Engineer: The target is a putative lipoprotein from Ruminococcus, and the sequence shown may be only one domain of it. The binder is a nanobody. Residues are numbered sequentially along each chain as shown.

Target: MRRRSAAVMSVITAVMMAGCGLRSLTPATQADFGKVLEDGGYGSLEDGYTTDSEDGSTAIVPTKNGWVAGFYVCADSEVAETEFYNECNAAELEDFEDGRNYTIAEKTIGESHFYYIVVDNTCLFMEGSTENEEEMKQFAKELGYDAQ

Starting nanobody: QVQLVESGGGLVQPGGSLRLSCAASGSDISIYNIGWYRQAPGKQRELVAHITSSGSTNYADSVKGRFTISRDNAKNTVYLQMNSLKPEDTAVYYCNEFIIFLGYPVPVGPPSDDSWGQGTQVTVSS

Folding the sequences together gives this model.
Amino acid sequence: MRRRSAAVMSVITAVMMAGCGLRSLTPATQADFGKVLEDGGYGSLEDGYTTDSEDGSTAIVPTKNGWVAGFYVCADSEVAETEFYNECNAAELEDFEDGRNYTIAEKTIGESHFYYIVVDNTCLFMEGSTENEEEMKQFAKELGYDAQ
Amino acid sequence: QVQLVESGGGLVQPGGSLRLSCAASGSDISIYNIGWYRQAPGKQRELVAHITSSGSTNYADSVKGRFTISRDNAKNTVYLQMNSLKPEDTAVYYCNEFIIFLGYPVPVGPPSDDSWGQGTQVTVSS
């Protein structure tokens, strides 16, 4: 099992020190997530479970092609990073790539594809089959959560 | 990609019982998590009960103690035994696969029109 906490700190420090050209992403809202779902014909917030308050929000939506998407807005980036790493640990995602304000874990395990990314105080979590991989990447791009 | 067919619905008086069946074809149901859901006219589709491939169960509060979900892998079928039926249980009942995602049981495909099966009508009326 790969070590997580120390590796994350080492990677972030090394990237910041070497960091000319590192990419930043713009955090989205739950409303942005819902709009991309509808505009792309993937589904809607009404298809899933949502909460929305001043302190944060959760959306979990089954999409029309069988993959699922989750979008969290957390109180701050420390909470979002905690949720991100907890979910990555649960899904056994071990390899992380960092930008200036984001961390991504994207991997195929067996027949499942995972696309997990934290951007500032937000998380996007997507899981589907390997046949869904290109559509999930397209959704991430439309939301502005494509990490290259 | 499991294909599921619901059956066993009908008209029943309050206090009565029905047993719904969710039969798989073309695939072995034993590896799937299966949920029963219902949708009354003008309302959103809601969870009724879940059973995992390992046999763990969970129920909506509104049906707890009255409904029992079970699986018979030899018959490739998941059942919903509904006892002490009330008029508010009137709905179309659907079964569907779900996955555990972020700790939540999420049905495969949205509840809109073509993603799920035909369902089976349960009507509780005197």

What does the site look like?

Analyst: It is a mostly greasy patch on the target. Ile60, Val61, Val68, Ala69, Phe125 and Met126 supply hydrophobic surface, Tyr49, Tyr72 and Tyr116 add aromatic rings, and Asp47, Glu87, Glu127 and Lys64 bring charge. The starting nanobody reaches it with CDR3, chiefly through Ile99, Phe101, Leu102, Tyr104, Val106, Pro110 and Pro111. The structures and the outcomes alike are computer predictions, with binding judged by how a model rates the interface; nothing is measured.

Engineer: The first round is V108L/P110A, both in CDR3. In the parent, Val108 only grazes the target's Gly66, while Pro110 sits against Asp47, Thr63 and Lys64. What happens?

Analyst: The pair is predicted to boost binding, so both changes are carried forward. Leu108 now reaches Val68 as well as Gly66, though lightly. Ala110 keeps Asp47 and Lys64 but loses Thr63. The longer Leu108 may add some greasy contact, but the two changes arrive together and can't be credited separately.

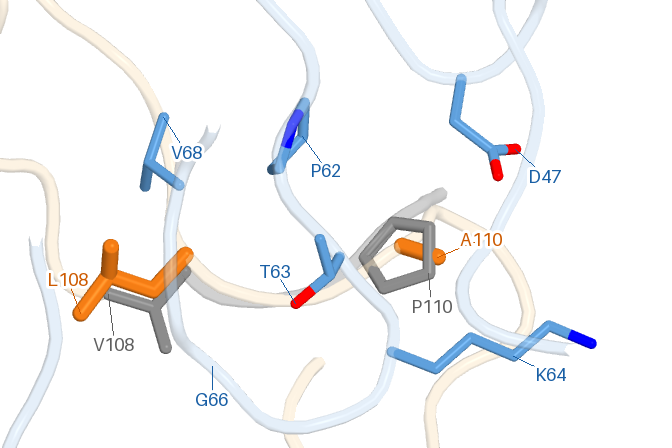
Close-up of V108L and P110A beside the target's Asp47, Pro62, Thr63, Lys64, Gly66 and Val68, with old side chains gray, new ones orange and target residues blue. These views use one predicted model apiece and draw its polar contacts as dashes; some don't hold up in repeat predictions, and the text doesn't count them.

Engineer: Next is S54D/D113S. Ser54, in CDR2, has no lasting contact with the target. Asp113, in CDR3, rests against the target's Lys64.

Analyst: The calculation sees essentially no difference, and the parent stays. Asp54 still touches nothing steadily, and Ser113 still rests against Lys64. Removing a negative charge beside a lysine could be expected to cost something, yet no net cost appears here.

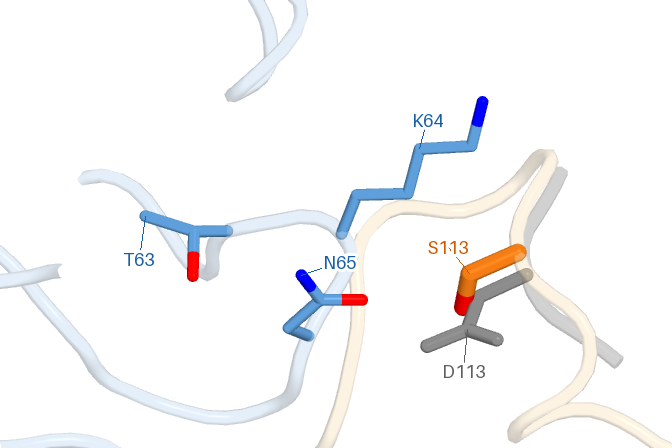
Close-up of D113S with the target's Thr63, Lys64 and Asn65.

Engineer: Then L108S/S112R, again in CDR3. Leu108 lightly touches Gly66 and Val68, and Ser112 just brushes Lys64.

Analyst: This round is strongly disfavored by the calculation, and the parent stays. Ser108 loses its contacts, while Arg112 now lies along Lys64. Two positive charges side by side probably don't help. The backbone of the binder's Pro105 gains a hydrogen bond to the target's Tyr49, but that doesn't make up the difference.

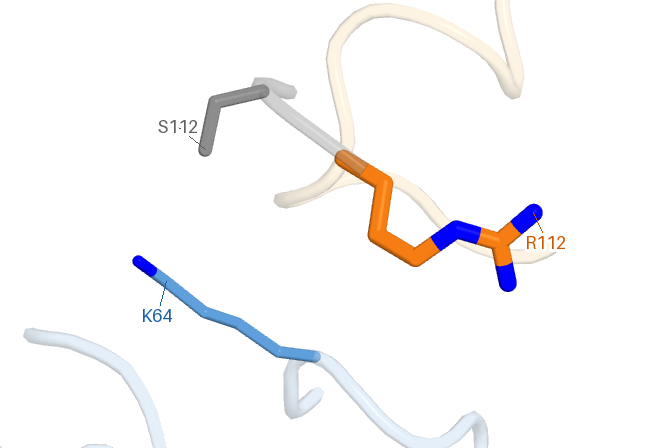
Close-up of S112R with the target's Lys64.

Engineer: The next change pair is L102M/G109V. Leu102 nestles among the target's Ile60, Tyr72, Glu87 and Phe125. Gly109 skims Pro62, Thr63 and Gly66.

Analyst: The variant is a far poorer predicted binder, so the parent stays. Met102 holds Tyr72, Glu87 and Phe125 and picks up Tyr116, but it lets go of Ile60. Val109 keeps only a light touch on Pro62. The lost Ile60 contact may matter, though the pairing leaves the blame unassigned.

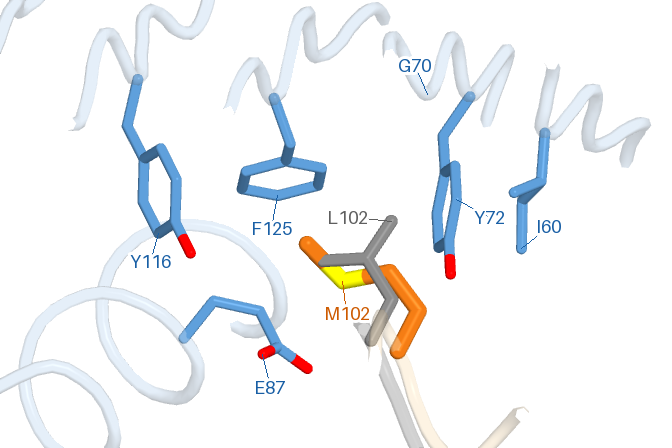
Close-up of L102M with the target's Ile60, Gly70, Tyr72, Glu87, Tyr116 and Phe125.

Engineer: What about L102F/G109Q, at the same two positions with the same parent contacts?

Analyst: Predicted binding drops sharply, and the parent stays. Phe102 shows the same trade as methionine did: Tyr116 gained, Ile60 lost. Gln109 brushes only Thr63. A bulky ring may fit this spot less well than leucine, even though it is just as greasy.

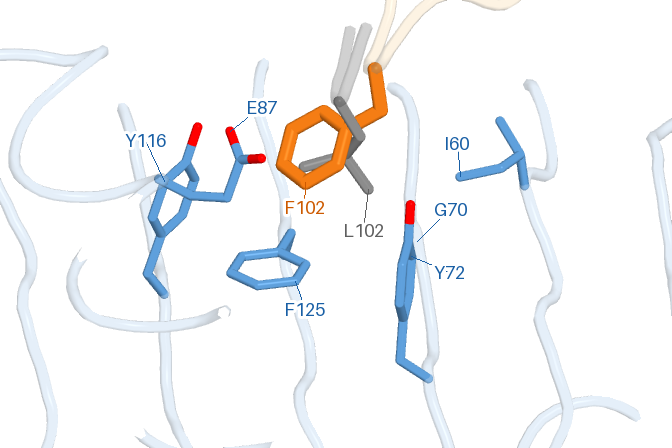
Close-up of L102F with the target's Ile60, Gly70, Tyr72, Glu87, Tyr116 and Phe125.

Engineer: Now A110F/D113Y. Ala110 sits against Asp47 and Lys64, and Asp113 against Lys64.

Analyst: The calculation disfavors this by a wide margin, and the parent stays. Phe110 keeps Asp47 alone, and Tyr113 has no steady partner, so both positions lose Lys64. Two large aromatic side chains may simply be too big for this stretch of the loop.

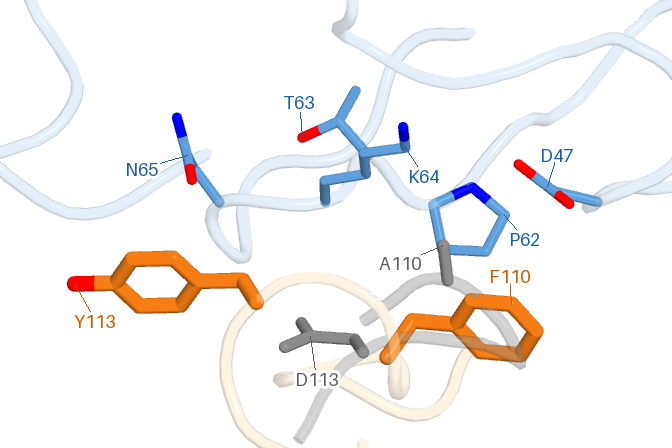
Close-up of A110F and D113Y with the target's Asp47, Pro62, Thr63, Lys64 and Asn65.

Engineer: The next round is F101Y/V106T. Phe101 is buried against Ile60, Val68, Ala69, Gly70, Phe125 and Glu127. Val106 meets Ile60, Pro62 and Val68.

Analyst: It is predicted to diminish binding severely, so the parent stays. The model no longer places the binder with any certainty, which leaves no new contacts to read. Both changes add a polar hydroxyl to a greasy region, a plausible reason for the loss.

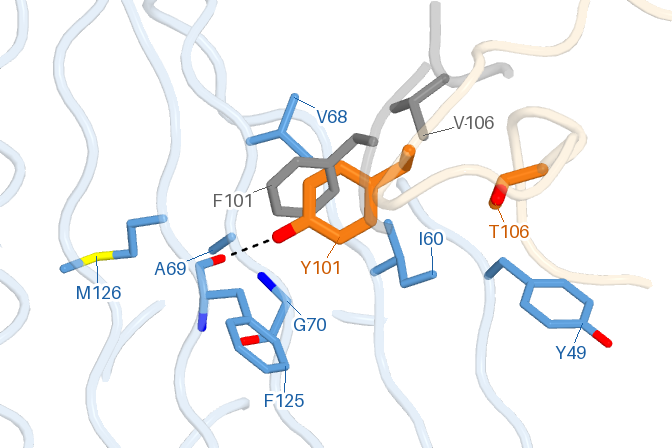
Close-up of F101Y and V106T with the target's Tyr49, Ile60, Val68, Ala69, Gly70, Phe125 and Met126.

Engineer: And I99L/F101V? Ile99 touches Val68, and Phe101 has the broad set of contacts just described.

Analyst: This is another much poorer predicted binder, and the parent stays. Again the model can't settle on a placement. Valine is much smaller than phenylalanine and probably fills less of the patch, although I99L can't be ruled out as a contributor.

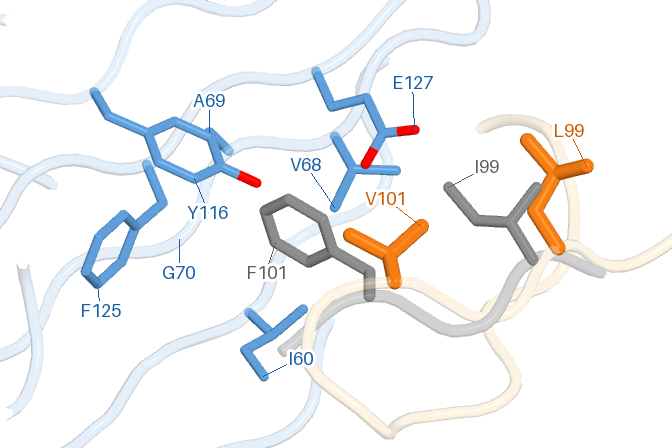
Close-up of I99L and F101V with the target's Ile60, Val68, Ala69, Gly70, Tyr116, Phe125 and Glu127.

Engineer: Next, L102E/L108V. Leu102 contacts Ile60, Tyr72, Glu87 and Phe125, and Leu108 grazes Gly66 and Val68.

Analyst: The pair is strongly disfavored by the calculation, so the parent stays. Glu102 keeps Phe125 but sits close to the target's Glu87, and it loses Ile60 and Tyr72. Val108 rests on Gly66. Two negative charges near each other are a likely problem.

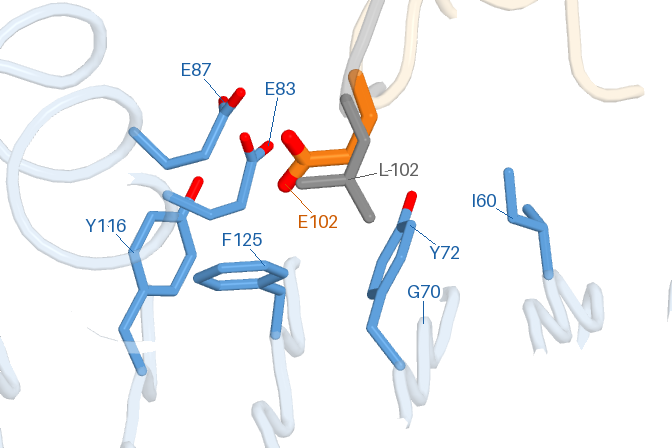
Close-up of L102E with the target's Ile60, Gly70, Tyr72, Glu83, Glu87, Tyr116 and Phe125.

Engineer: The next pair is F101L/L108T. Phe101 covers Ile60, Val68, Ala69, Gly70, Phe125 and Glu127, while Leu108 lightly touches Gly66 and Val68.

Analyst: Predicted binding falls steeply, and the parent stays. The binder shifts on the target, and Leu101 keeps only Phe125 of all those contacts. Thr108 meets Val68, and Leu102 picks up Glu83 along with a backbone hydrogen bond to Glu87. Leucine is greasy too, so the loss of the larger aromatic ring may be what counts.

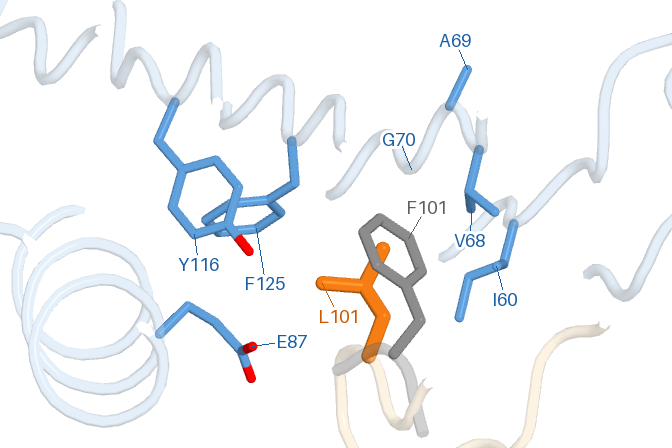
Close-up of F101L with the target's Ile60, Val68, Ala69, Gly70, Glu87, Tyr116 and Phe125.

Engineer: Then F98L/D113S. Phe98, in CDR3, has no steady contact with the target, and Asp113 rests against Lys64.

Analyst: The variant is a better predicted binder, and both changes join V108L/P110A in the parent. Leu98 still touches nothing steadily, and Ser113 stays on Lys64. Elsewhere, Ile99 gains Glu127, Tyr104 gains Tyr49 and Pro107 gains Pro62, while Val106 gives up Ile60. F98L may act indirectly by resettling the loop, but the contacts don't prove it.

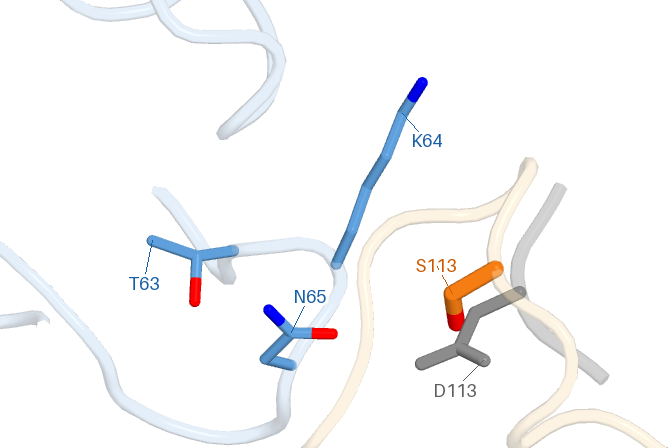
Close-up of D113S with the target's Thr63, Lys64 and Asn65.

Engineer: With that parent, the next round is A110K/S113G. Ala110 sits against Asp47, Thr63 and Lys64 and shares a backbone-to-backbone hydrogen bond with Thr63. Ser113 touches Lys64.

Analyst: This one is predicted to be far worse, so the parent stays. Lys110 only skims Lys64 and Asn65, and Gly113 touches nothing steadily. Contacts from Ile99 to Val68, Pro107 to Pro62 and Pro111 to Asp47 vanish too. Placing a lysine near the target's own lysine probably works against the loop.

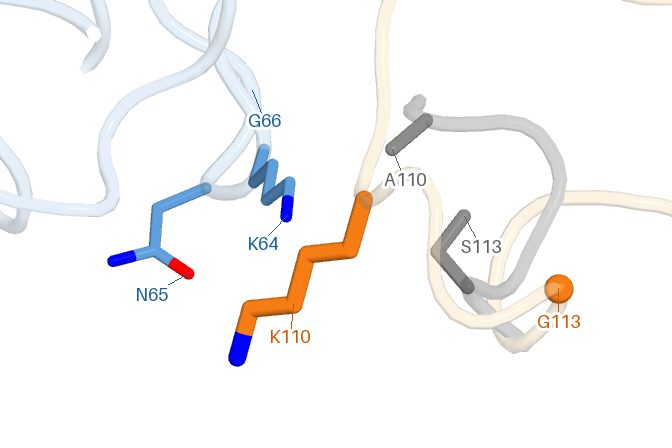
Close-up of A110K and S113G with the target's Lys64, Asn65 and Gly66, the old binder laid onto the new pose.

Engineer: What does F101Y/P107L do? Phe101 now touches Met126 as well as its earlier partners, and Pro107 rests on Pro62.

Analyst: The calculation strongly disfavors it, and the parent stays. No reliable placement comes out, so there are no new contacts to compare. Tyrosine keeps the ring and adds a hydroxyl, which suggests that this pocket tolerates polarity poorly, with P107L as a possible accomplice.

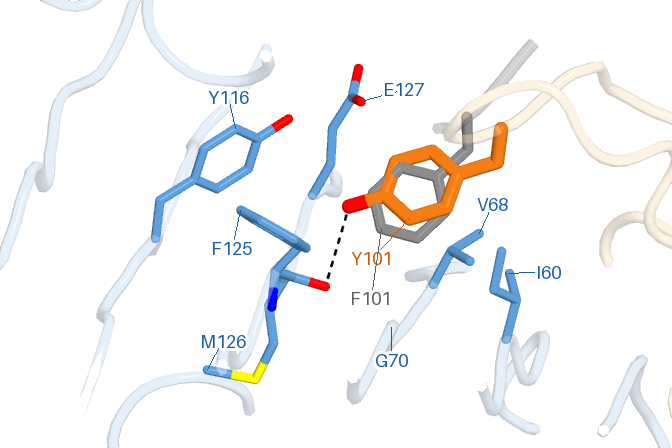
Close-up of F101Y with the target's Ile60, Val68, Gly70, Tyr116, Phe125, Met126 and Glu127.

Engineer: Next is L102F/S113Y. Leu102 still holds Ile60, Tyr72, Glu87 and Phe125, and Ser113 still touches Lys64.

Analyst: Binding is predicted to weaken greatly, and the parent stays. Phe102 again swaps Ile60 for Tyr116. Tyr113 reaches Gly43 and Lys64, and its side chain hydrogen-bonds to the backbone of Gly41. Those gains don't compensate, perhaps because the bulkier ring at 102 disturbs its neighbors: Ile99 loses Glu127 and Phe101 loses Met126.

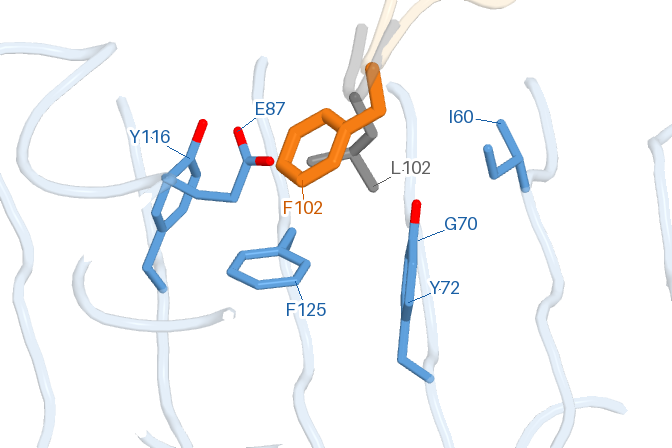
Close-up of L102F with the target's Ile60, Gly70, Tyr72, Glu87, Tyr116 and Phe125.

Engineer: And Y104V/L108F? Tyr104 lies against Tyr49 and Ile60, and Leu108 against Gly66.

Analyst: The result is a poorer predicted binder, though the drop is less severe than in the round before. The parent stays. Val104 keeps Ile60 but no longer reaches Tyr49, probably because it is smaller, and Phe108 still touches Gly66. Phe101 also loses Gly70 and Met126.

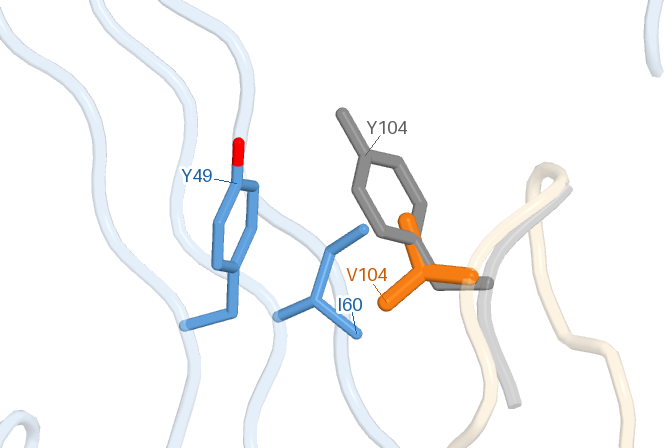
Close-up of Y104V with the target's Tyr49 and Ile60.

Engineer: The next round is F101L/P107F. Phe101 spans Ile60, Val68, Ala69, Gly70, Phe125, Met126 and Glu127, and Pro107 rests on Pro62.

Analyst: It is predicted to cut binding drastically, and the parent stays. The model finds no dependable placement. Leucine without the aromatic ring probably covers too little of the patch, but P107F changes a contact residue as well.

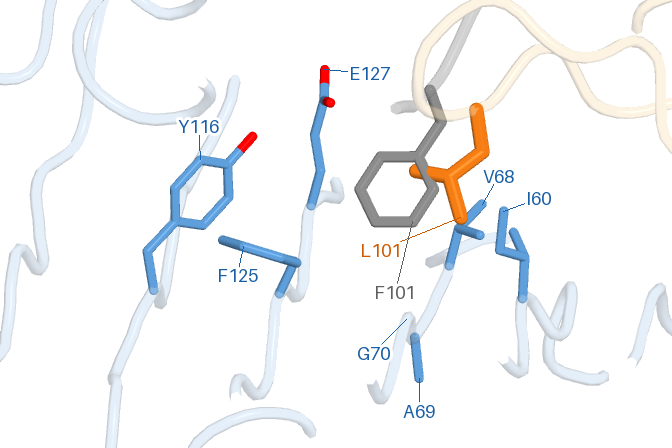
Close-up of F101L with the target's Ile60, Val68, Ala69, Gly70, Tyr116, Phe125 and Glu127.

Engineer: Which design stands as the overall best?

Analyst: The parent carrying F98L, V108L, P110A and D113S, which is predicted to bind far better than the starting nanobody.

Best design: QVQLVESGGGLVQPGGSLRLSCAASGSDISIYNIGWYRQAPGKQRELVAHITSSGSTNYADSVKGRFTISRDNAKNTVYLQMNSLKPEDTAVYYCNELIIFLGYPVPLGAPSSDSWGQGTQVTVSS

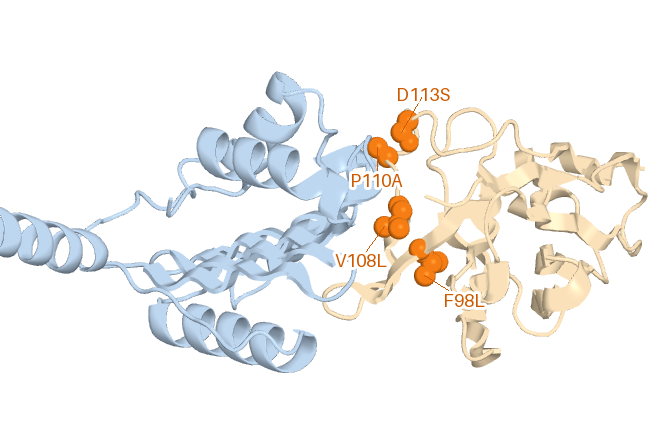
The whole complex, with the target pale blue, the binder pale orange and the side chains that differ from the start shown as orange spheres.

Engineer: So what does this target want from a binder?

Analyst: The predictions favor a greasy CDR3 centered on two residues. Position 101 wants phenylalanine: tyrosine, valine and leucine all come out far worse, so both the ring and its lack of polarity seem to matter. Position 102 wants leucine: methionine, phenylalanine and glutamate all lose Ile60 and score far worse. Every one of those tests has a second change alongside, but the pattern repeats with different partners.

The rest is less certain. Tyrosine at 104 looks useful for reaching Tyr49. Position 108 seems to suit leucine, and 110 a small residue such as alanine, since phenylalanine and lysine there both appear in poor pairs. Serine at 113 is acceptable beside Lys64. Glycine at 109 is best left alone until its replacements are tested singly.

What to avoid is polarity at 101, negative charge at 102 near Glu87, and, more tentatively, added positive charge near Lys64. An extra hydrogen bond at the edge doesn't rescue a disturbed center in these predictions.